The binder covers a mostly helical surface on a carrier domain-containing protein from Rhodobacterales, where exposed hydrophobic side chains lie beside a run of acidic ones.

Target sequence: MPENTVSDQAMRAFLRSSVARIAKRPVEEIDDETPIQDYGLTSLEVVILSGSLEDEFGLEIDPALVFEFRTIDLVCERLAGDRG

Starting nanobody (VHH): QVQLVETGGGLVQAGGSLRLSCAASGRASKFYMTAWFRQAPGTEREFVALILERDFPLYADSVKGRFVISRDNDKNMAYLQMNSLKSEDTAIYYCGAITRPRTDATDAEEVMSYWGQGTQVTVSS

Here is the predicted structure of the unmutated complex.
Amino acid sequence: MPENTVSDQAMRAFLRSSVARIAKRPVEEIDDETPIQDYGLTSLEVVILSGSLEDEFGLEIDPALVFEFRTIDLVCERLAGDRG
Amino acid sequence: QVQLVETGGGLVQAGGSLRLSCAASGRASKFYMTAWFRQAPGTEREFVALILERDFPLYADSVKGRFVISRDNDKNMAYLQMNSLKSEDTAIYYCGAITRPRTDATDAEEVMSYWGQGTQVTVSS
């Protein structure tokens, strides 16, 4: 993936899809403002989710960021602010 | 290819300590993640602890505060220091590892590319 080509929309779509897959829920039930762990993800699954995000977009992501910001919306906003 | 070998298992009295080691042989690459799992008779394998390349550790609730995971990248080693052992910690302990995170991962056990053969830990009353 080229550097700096990650779009906010693509990242949100990926996270919604990934959360749905791990939680075994329809993607339509995943919204960006509900805490990810409220869908039943364990802390281990959150770490795996952060790794999947790294692989998909070629990023380096501290898993603590996902625990701290908790929602897709806030995680994506923080990652957009931290680019570079 | 890469082989993982666990050592340090054995018999220990409740309240005691053991240190498990996981050695990688036949390779020079760094691991993205190294993790420990355990399996008691008649149960499914369960997550114990992991450590990422950036030294981010995560522990299962049942071992948090008692176990400490660490690693030495120069030696391709991971360690699990197990303190205040309880009888419910009795299990075969396995290490697993992966060199690169995966986009399609759903849990740590499924994502592991390499597994050791396991080492028995027995905690007596």

All structures and binding outcomes here are computational predictions, not measurements. Numbering is sequential along each chain, without an antibody scheme.

At the start, the binder's framework and CDR2 cover target Leu44, Val47, Pro63 and Phe67, while CDR3 reaches across target Gly51, Ser52 and Asp55 to Arg21. Each mutant is built on the working design, the best so far.

## Mutant 1: CDR2 and CDR3

Is Arg54→Asn/Thr103→Ser predicted to bind more strongly than the starting design?

Result: Yes, more strongly. Binder Arg54 gives up salt bridges to target Glu54 and Glu60, and Asn only grazes target Asp62 and Pro63. Binder Ser103, a methyl group smaller than Thr, still rests against target Phe14 and Glu56 and keeps backbone hydrogen bonds to Arg21 and Asp55. The salt bridges appear dispensable, though neither swap can be credited alone. Both carry forward.

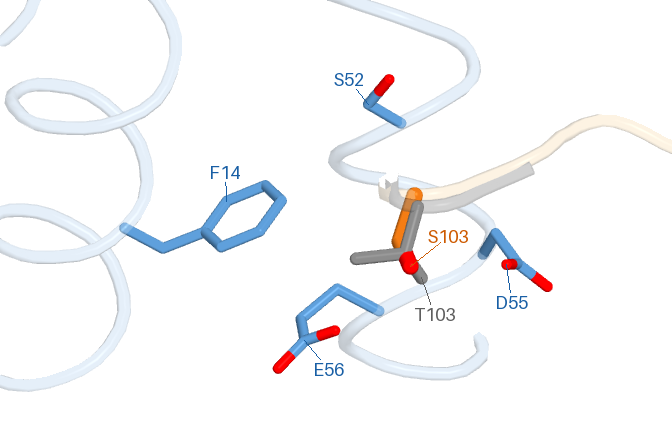
Thr103→Ser, with the old side chain gray, the new one orange, and target Phe14, Ser52, Asp55 and Glu56 blue. In every panel, a dashed line is a polar contact in that particular model; a bond that most other predictions lack is treated as absent in the text.

## Mutant 2: Positions 52 and 103

How does Leu52→Pro/Ser103→Ala affect predicted recognition of the target?

Result: Recognition suffers badly. Binder Leu52 normally covers target Val47 and Pro63, and binder Ser103 sits against target Phe14, Asp55 and Glu56. The mutant cannot be placed reliably, so its contacts are unknown. Proline may distort CDR2, but the lost hydroxyl could also matter. The working design stays.

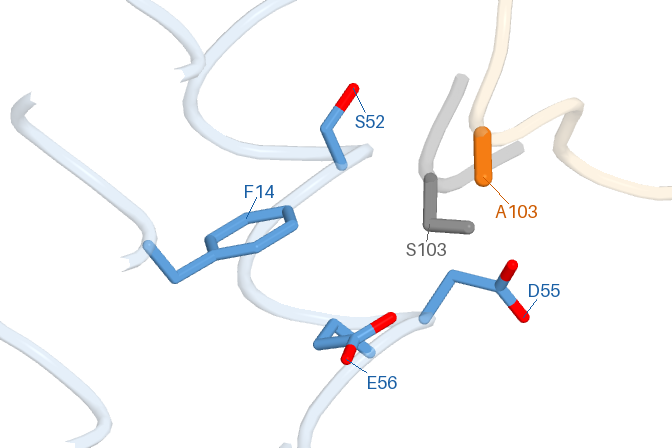
Ser103→Ala, laid onto the earlier design's pose, with target Phe14, Ser52, Asp55 and Glu56.

## Mutant 3: Positions 55 and 112

How does Asp55→Gly/Met112→Phe stack up against the working design on modelled binding?

Result: Ahead of it. Neither binder position touches the target steadily, before or after. Elsewhere, binder Phe37 gains target Leu44, and binder Val111 replaces Ala108 against target Ile48. The benefit may be indirect, through loop shape or less negative charge near an acidic target. Both swaps are kept.

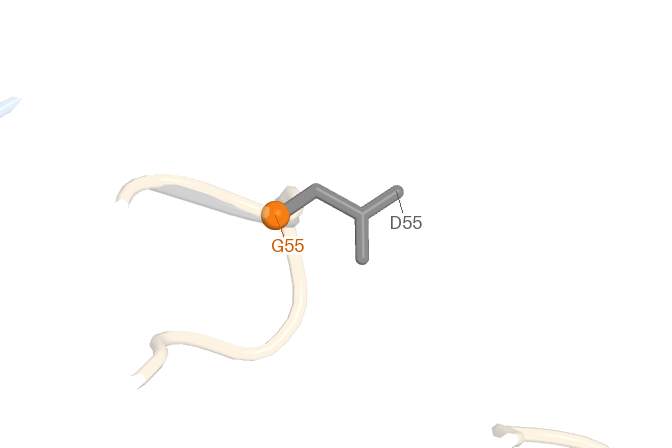
The binder's Asp55→Gly swap, with no target residue near enough to draw.

## Mutant 4: Within CDR2

If the working design acquires Leu50→Gly/Leu52→Arg/Asn54→Ser, which way is binding expected to move?

Result: Sharply downward. Gly50 loses the binder leucine's contact with target Val47, and binder Ser54 loses a faint touch on target Asp62. Binder Arg52 still reaches target Val47 and Pro63, but brings a charge to a nonpolar patch. Poorer hydrophobic cover is a plausible cause, and the swaps are dropped.

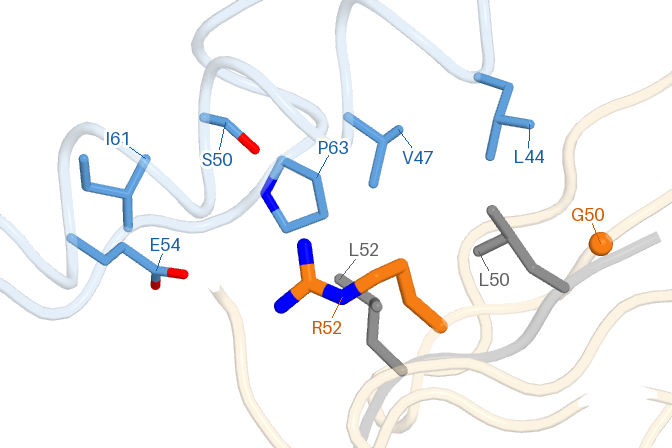
Leu52→Arg/Leu50→Gly, with target residues including Leu44, Val47 and Pro63.

## Mutant 5: CDR1 and CDR3

Would Lys30→Ser/Ile98→Pro/Ala108→Ile hurt the binder's predicted grip?

Result: Yes, severely. Binder positions 30 and 98 have no steady target contact in either form, and position 108 stays on target Leu44. However, binder Pro101 leaves target Asp55, and binder Ser103 loses its backbone hydrogen bond to target Arg21. Proline at the base of CDR3 may displace the loop. None is kept.

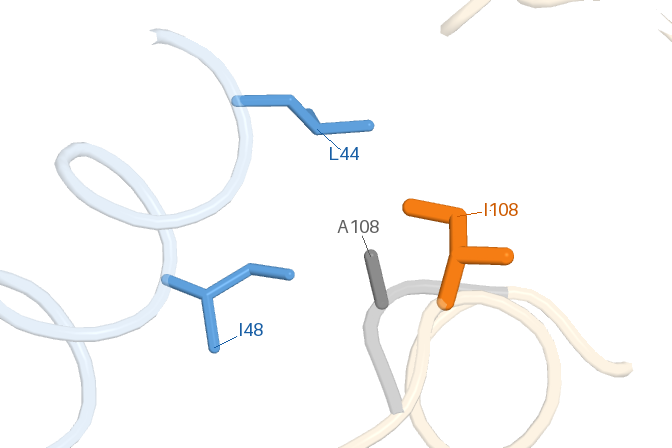
Ala108→Ile beside target Leu44 and Ile48.

## Mutant 6: Positions 104 and 108

Is Asp104→Arg/Ala108→Ile a stronger predicted binder than the working design?

Result: No, weaker. Binder Asp104 only brushes target Arg21. Arg adds contact with target Phe14 and a salt bridge to Glu56, but approaches Arg21's like charge. Binder Ala105 loses its backbone hydrogen bond to that arginine, while binder Ile108 remains on target Leu44. The costs may outweigh the new bridge, and the pair is set aside.

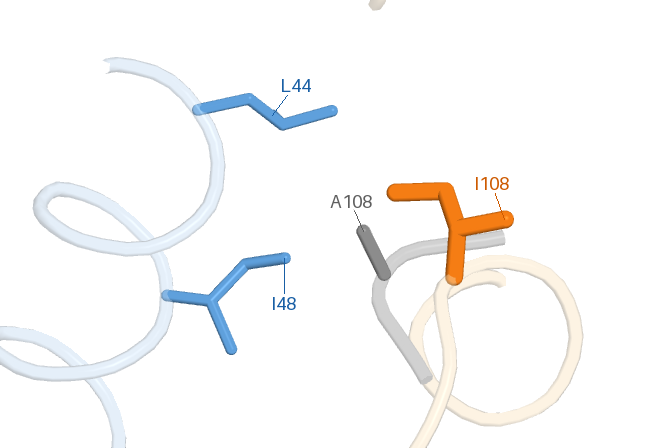
Ala108→Ile, with target Leu44 and Ile48 drawn.

## Mutant 7: Positions 57, 104 and 105

What does Pro57→Arg/Asp104→Arg/Ala105→Pro do to modelled recognition?

Result: Recognition improves. Binder Arg104 again meets target Phe14 and Glu56, and lies against Arg21 despite their like charges. This time binder Pro105 preserves the backbone hydrogen bond to target Arg21 and adds contact with Ile48. Its rigid ring may hold the loop in a shape that suits Arg104. Binder position 57 makes no steady contact either way, but could contribute. All three swaps join the working design.

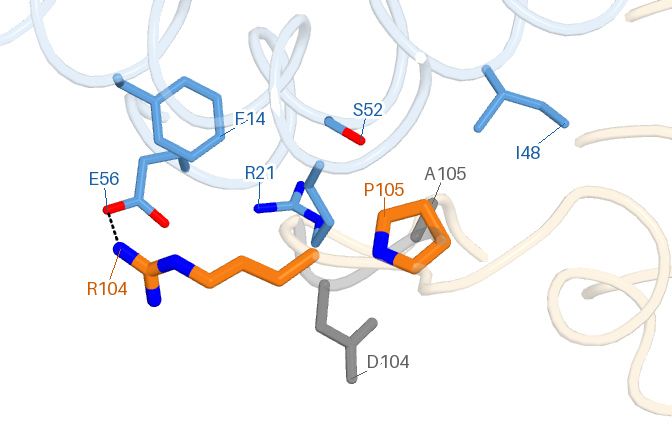
Ala105→Pro/Asp104→Arg among target Phe14, Arg21, Ile48, Ser52 and Glu56.

## Mutant 8: Two alanines

How does Ala28→Thr/Ala108→Ile compare with the working design on computed binding?

Result: Roughly level. Binder position 28 stays out of the interface, and Ile108 touches target Leu44 just as Ala does. The extra bulk finds no new partner, so it seems to offer little. The working design is unchanged.

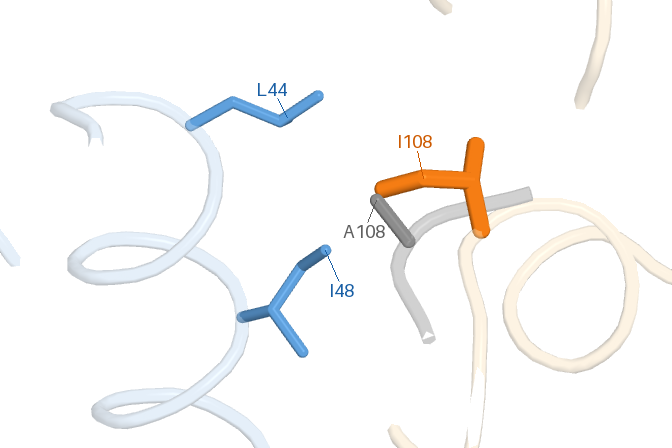
Ala108→Ile near target Leu44 and Ile48.

## Mutant 9: Positions 56, 58 and 101

With Phe56→Tyr/Leu58→Ile/Pro101→Leu added, where would predicted binding go?

Result: Steeply downward. Binder Tyr56 keeps target Pro63, Ala64 and Phe67 but loses Val47, and binder Ile58 trades target Leu44 for Val47 and Phe67. Binder Leu101 shifts from target Asp55 toward Ile48 and Ser52, while binder Ser103 loses its backbone hydrogen bond to target Ser52. CDR3 may sit less well without proline, though the CDR2 swaps could share the blame. All are discarded.

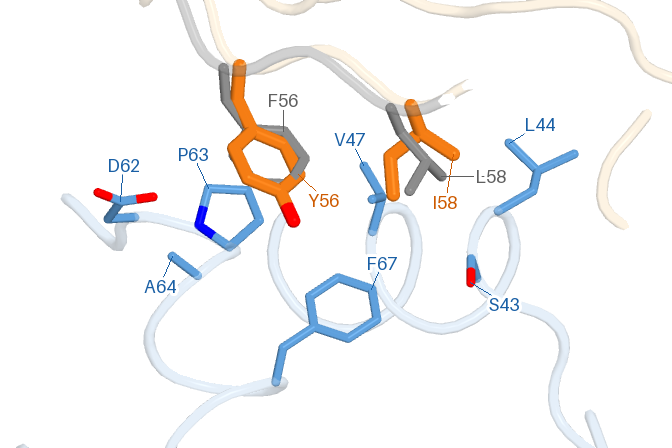
Phe56→Tyr/Leu58→Ile, with target residues including Ser43, Val47, Pro63 and Phe67.

## Mutant 10: The CDR3 prolines

Would Pro101→Arg/Pro105→Gln loosen the modelled grip on the target?

Result: Yes, greatly. Where binder Pro101 lies on target Gly51 and Asp55, Arg only skims Asp55. Binder Gln105 loses target Arg21 and Ile48. Backbone hydrogen bonds to target Ser52 and Asp55 also vanish, and a new salt bridge from binder Arg100 to target Glu54 does not compensate. One or both prolines probably shape the loop, and both stay.

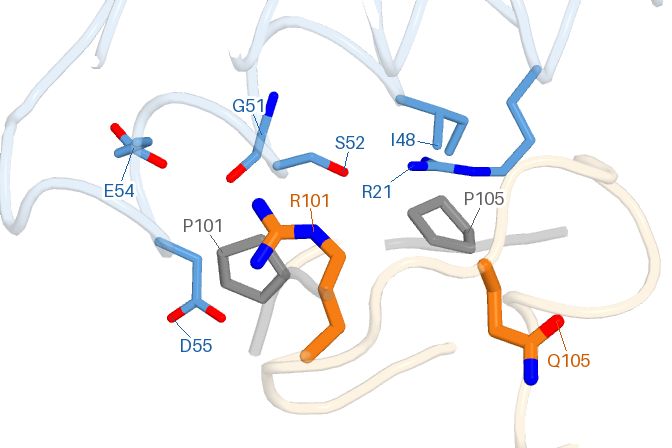
Pro101→Arg/Pro105→Gln, with target residues including Arg21, Ile48, Gly51 and Asp55.

## Mutant 11: Positions 104, 105 and 112

Is Arg104→Tyr/Pro105→Ala/Phe112→Leu expected to bind more strongly than the working design?

Result: No, more weakly. Binder Tyr104 keeps target Phe14 and Arg21, but its link to Glu56 is a hydrogen bond instead of a salt bridge. Binder Ala105 loses the backbone bond to target Arg21 and scarcely reaches Ile48. Binder position 112 still has no steady contact, yet Phe37 and Val111 release target Leu44 and Ile48. Several losses may add up, and the swaps are dropped.

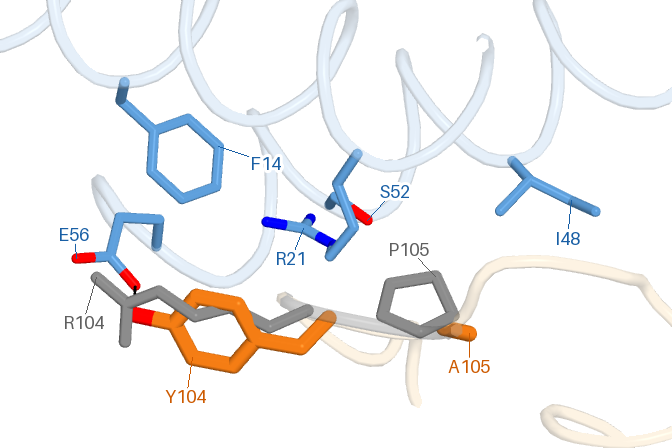
Arg104→Tyr/Pro105→Ala among target Phe14, Arg21, Ile48, Ser52 and Glu56.

## Mutant 12: The base of CDR3

What effect does Ile98→Val/Thr99→Leu/Ser113→Asp have on predicted recognition?

Result: Recognition improves. None of these binder positions contacts the target steadily, before or after, so the contacts do not explain the gain. Better support for the loop is one possibility. All three swaps carry forward.

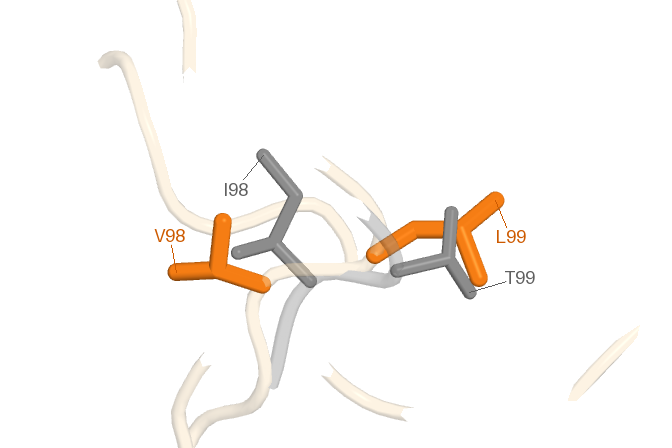
Ile98→Val/Thr99→Leu, with no target residue close enough to show.

## Mutant 13: Positions 54, 102 and 104

Where does Asn54→His/Arg102→Ser/Arg104→Trp stand against the working design on predicted binding?

Result: Behind it. Binder His54 loses light contact with target Asp62 and Pro63, and binder Ser102 loses the backbone hydrogen bond to target Ser52. Binder Trp104 leaves target Phe14, Arg21 and Glu56 for Ile48, Gly51, Ser52 and Asp55. Its large ring may crowd the loop, since binder Pro101 comes off target Gly51 and binder Ser103 off target Asp55. None is kept.

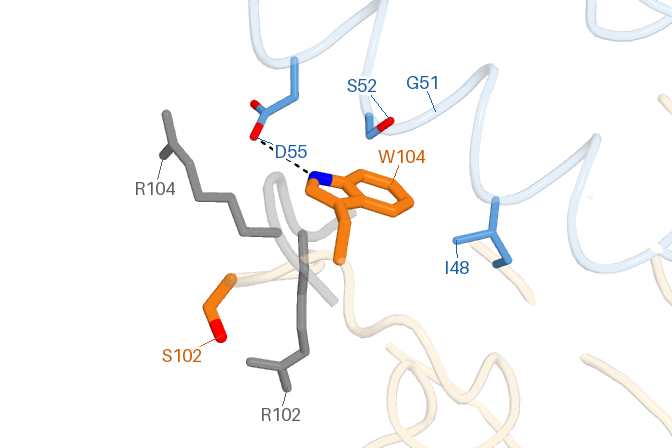
Arg104→Trp/Arg102→Ser, with the old binder laid onto the new pose, beside target Ile48, Gly51, Ser52 and Asp55.

## Mutant 14: Positions 50, 58 and 101

If the working design takes on Leu50→Met/Leu58→Trp/Pro101→Phe, which way does computed binding move?

Result: Far downward. Binder Met50 retains target Val47, and binder Trp58 retains target Ser43 and Phe67, adding a hydrogen bond to Ser43. Binder Phe101 keeps target Gly51 but exchanges Asp55 for Ile48. A bulky ring may fit poorly where glycine lets the loop approach the helix closely, though that swap is not isolated. The working design stands.

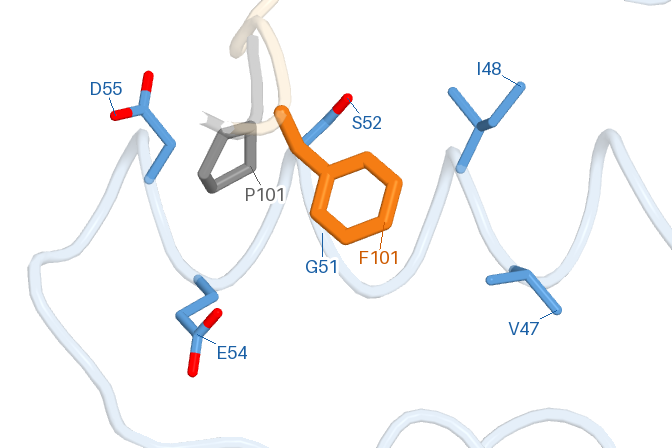
Pro101→Phe, with target residues including Ile48, Gly51 and Asp55.

## Mutant 15: All three CDRs

Would Tyr32→Gly/Leu50→Tyr/Pro101→Arg hurt the binder's expected grip?

Result: Yes, badly. Beforehand, binder Tyr32 lightly touches the target helix around Ser50, binder Leu50 covers target Val47, and binder Pro101 meets target Gly51 and Asp55. No dependable binding arrangement emerges for the mutant, so its contacts cannot explain the loss. The swaps are discarded.

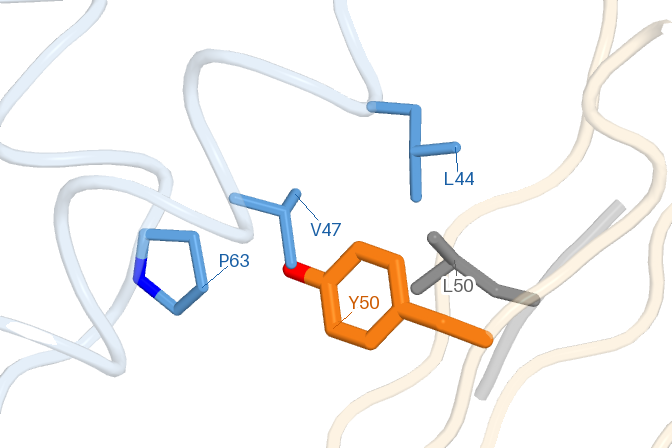
Leu50→Tyr with target Leu44, Val47 and Pro63.

## Mutant 16: Positions 56 and 106

Is Phe56→Leu/Thr106→Gln modelled as a stronger binder than the working design?

Result: No, much weaker. Binder Phe56 spans target Val47, Pro63, Ala64 and Phe67, whereas Leu reaches only Pro63. Binder Gln106 keeps threonine's contacts with target Arg21 and Lys24, although binder Pro105 loses target Ile48. Losing the broad aromatic face is the likelier cause. Neither swap is kept.

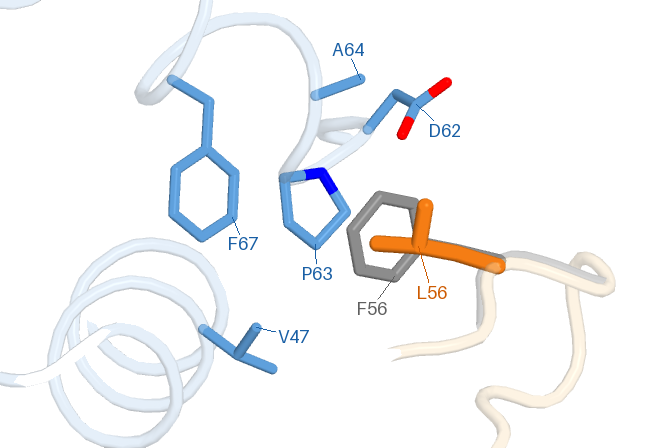
Phe56→Leu beside target Val47, Asp62, Pro63, Ala64 and Phe67.

## What the target wants

Mutant 12 is the best design overall, with far better predicted binding than the start. It combines the swaps of mutants 1, 3, 7 and 12.

Final sequence: QVQLVETGGGLVQAGGSLRLSCAASGRASKFYMTAWFRQAPGTEREFVALILENGFRLYADSVKGRFVISRDNDKNMAYLQMNSLKSEDTAIYYCGAVLRPRSRPTDAEEVFDYWGQGTQVTVSS

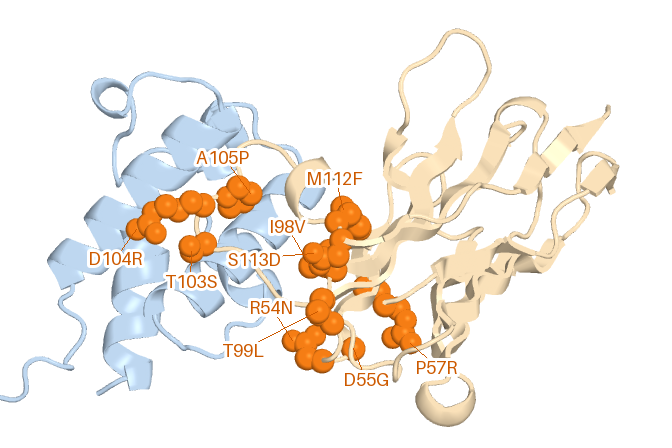
The final complex, with the target pale blue, the binder pale orange, and side chains that differ from the start as orange spheres.

The predictions favor hydrophobic cover for the target's nonpolar patch. Binder Phe37 and Phe47 meet target Leu44, binder Leu50 and Leu52 cover target Val47, and binder Leu58 and the aromatic Phe56 extend that cover to target Phe67.

In CDR3, they favor a compact Pro101 over target Gly51, and backbone hydrogen bonds from binder Arg102 and the small Ser103 to the target's Ser52–Asp55 stretch. They also favor a positive Arg104 facing target Glu56, accompanied by binder Pro105 against target Arg21 and Ile48. Positions outside the interface are worth varying too, since two improvements arise entirely there.

They disfavor replacing binder Pro101 with larger residues, putting proline at 52 or 98, shrinking Phe56, disturbing the CDR2 leucines, and exchanging Arg104 for an aromatic residue. Each of these lessons is inferred from swaps made in combination.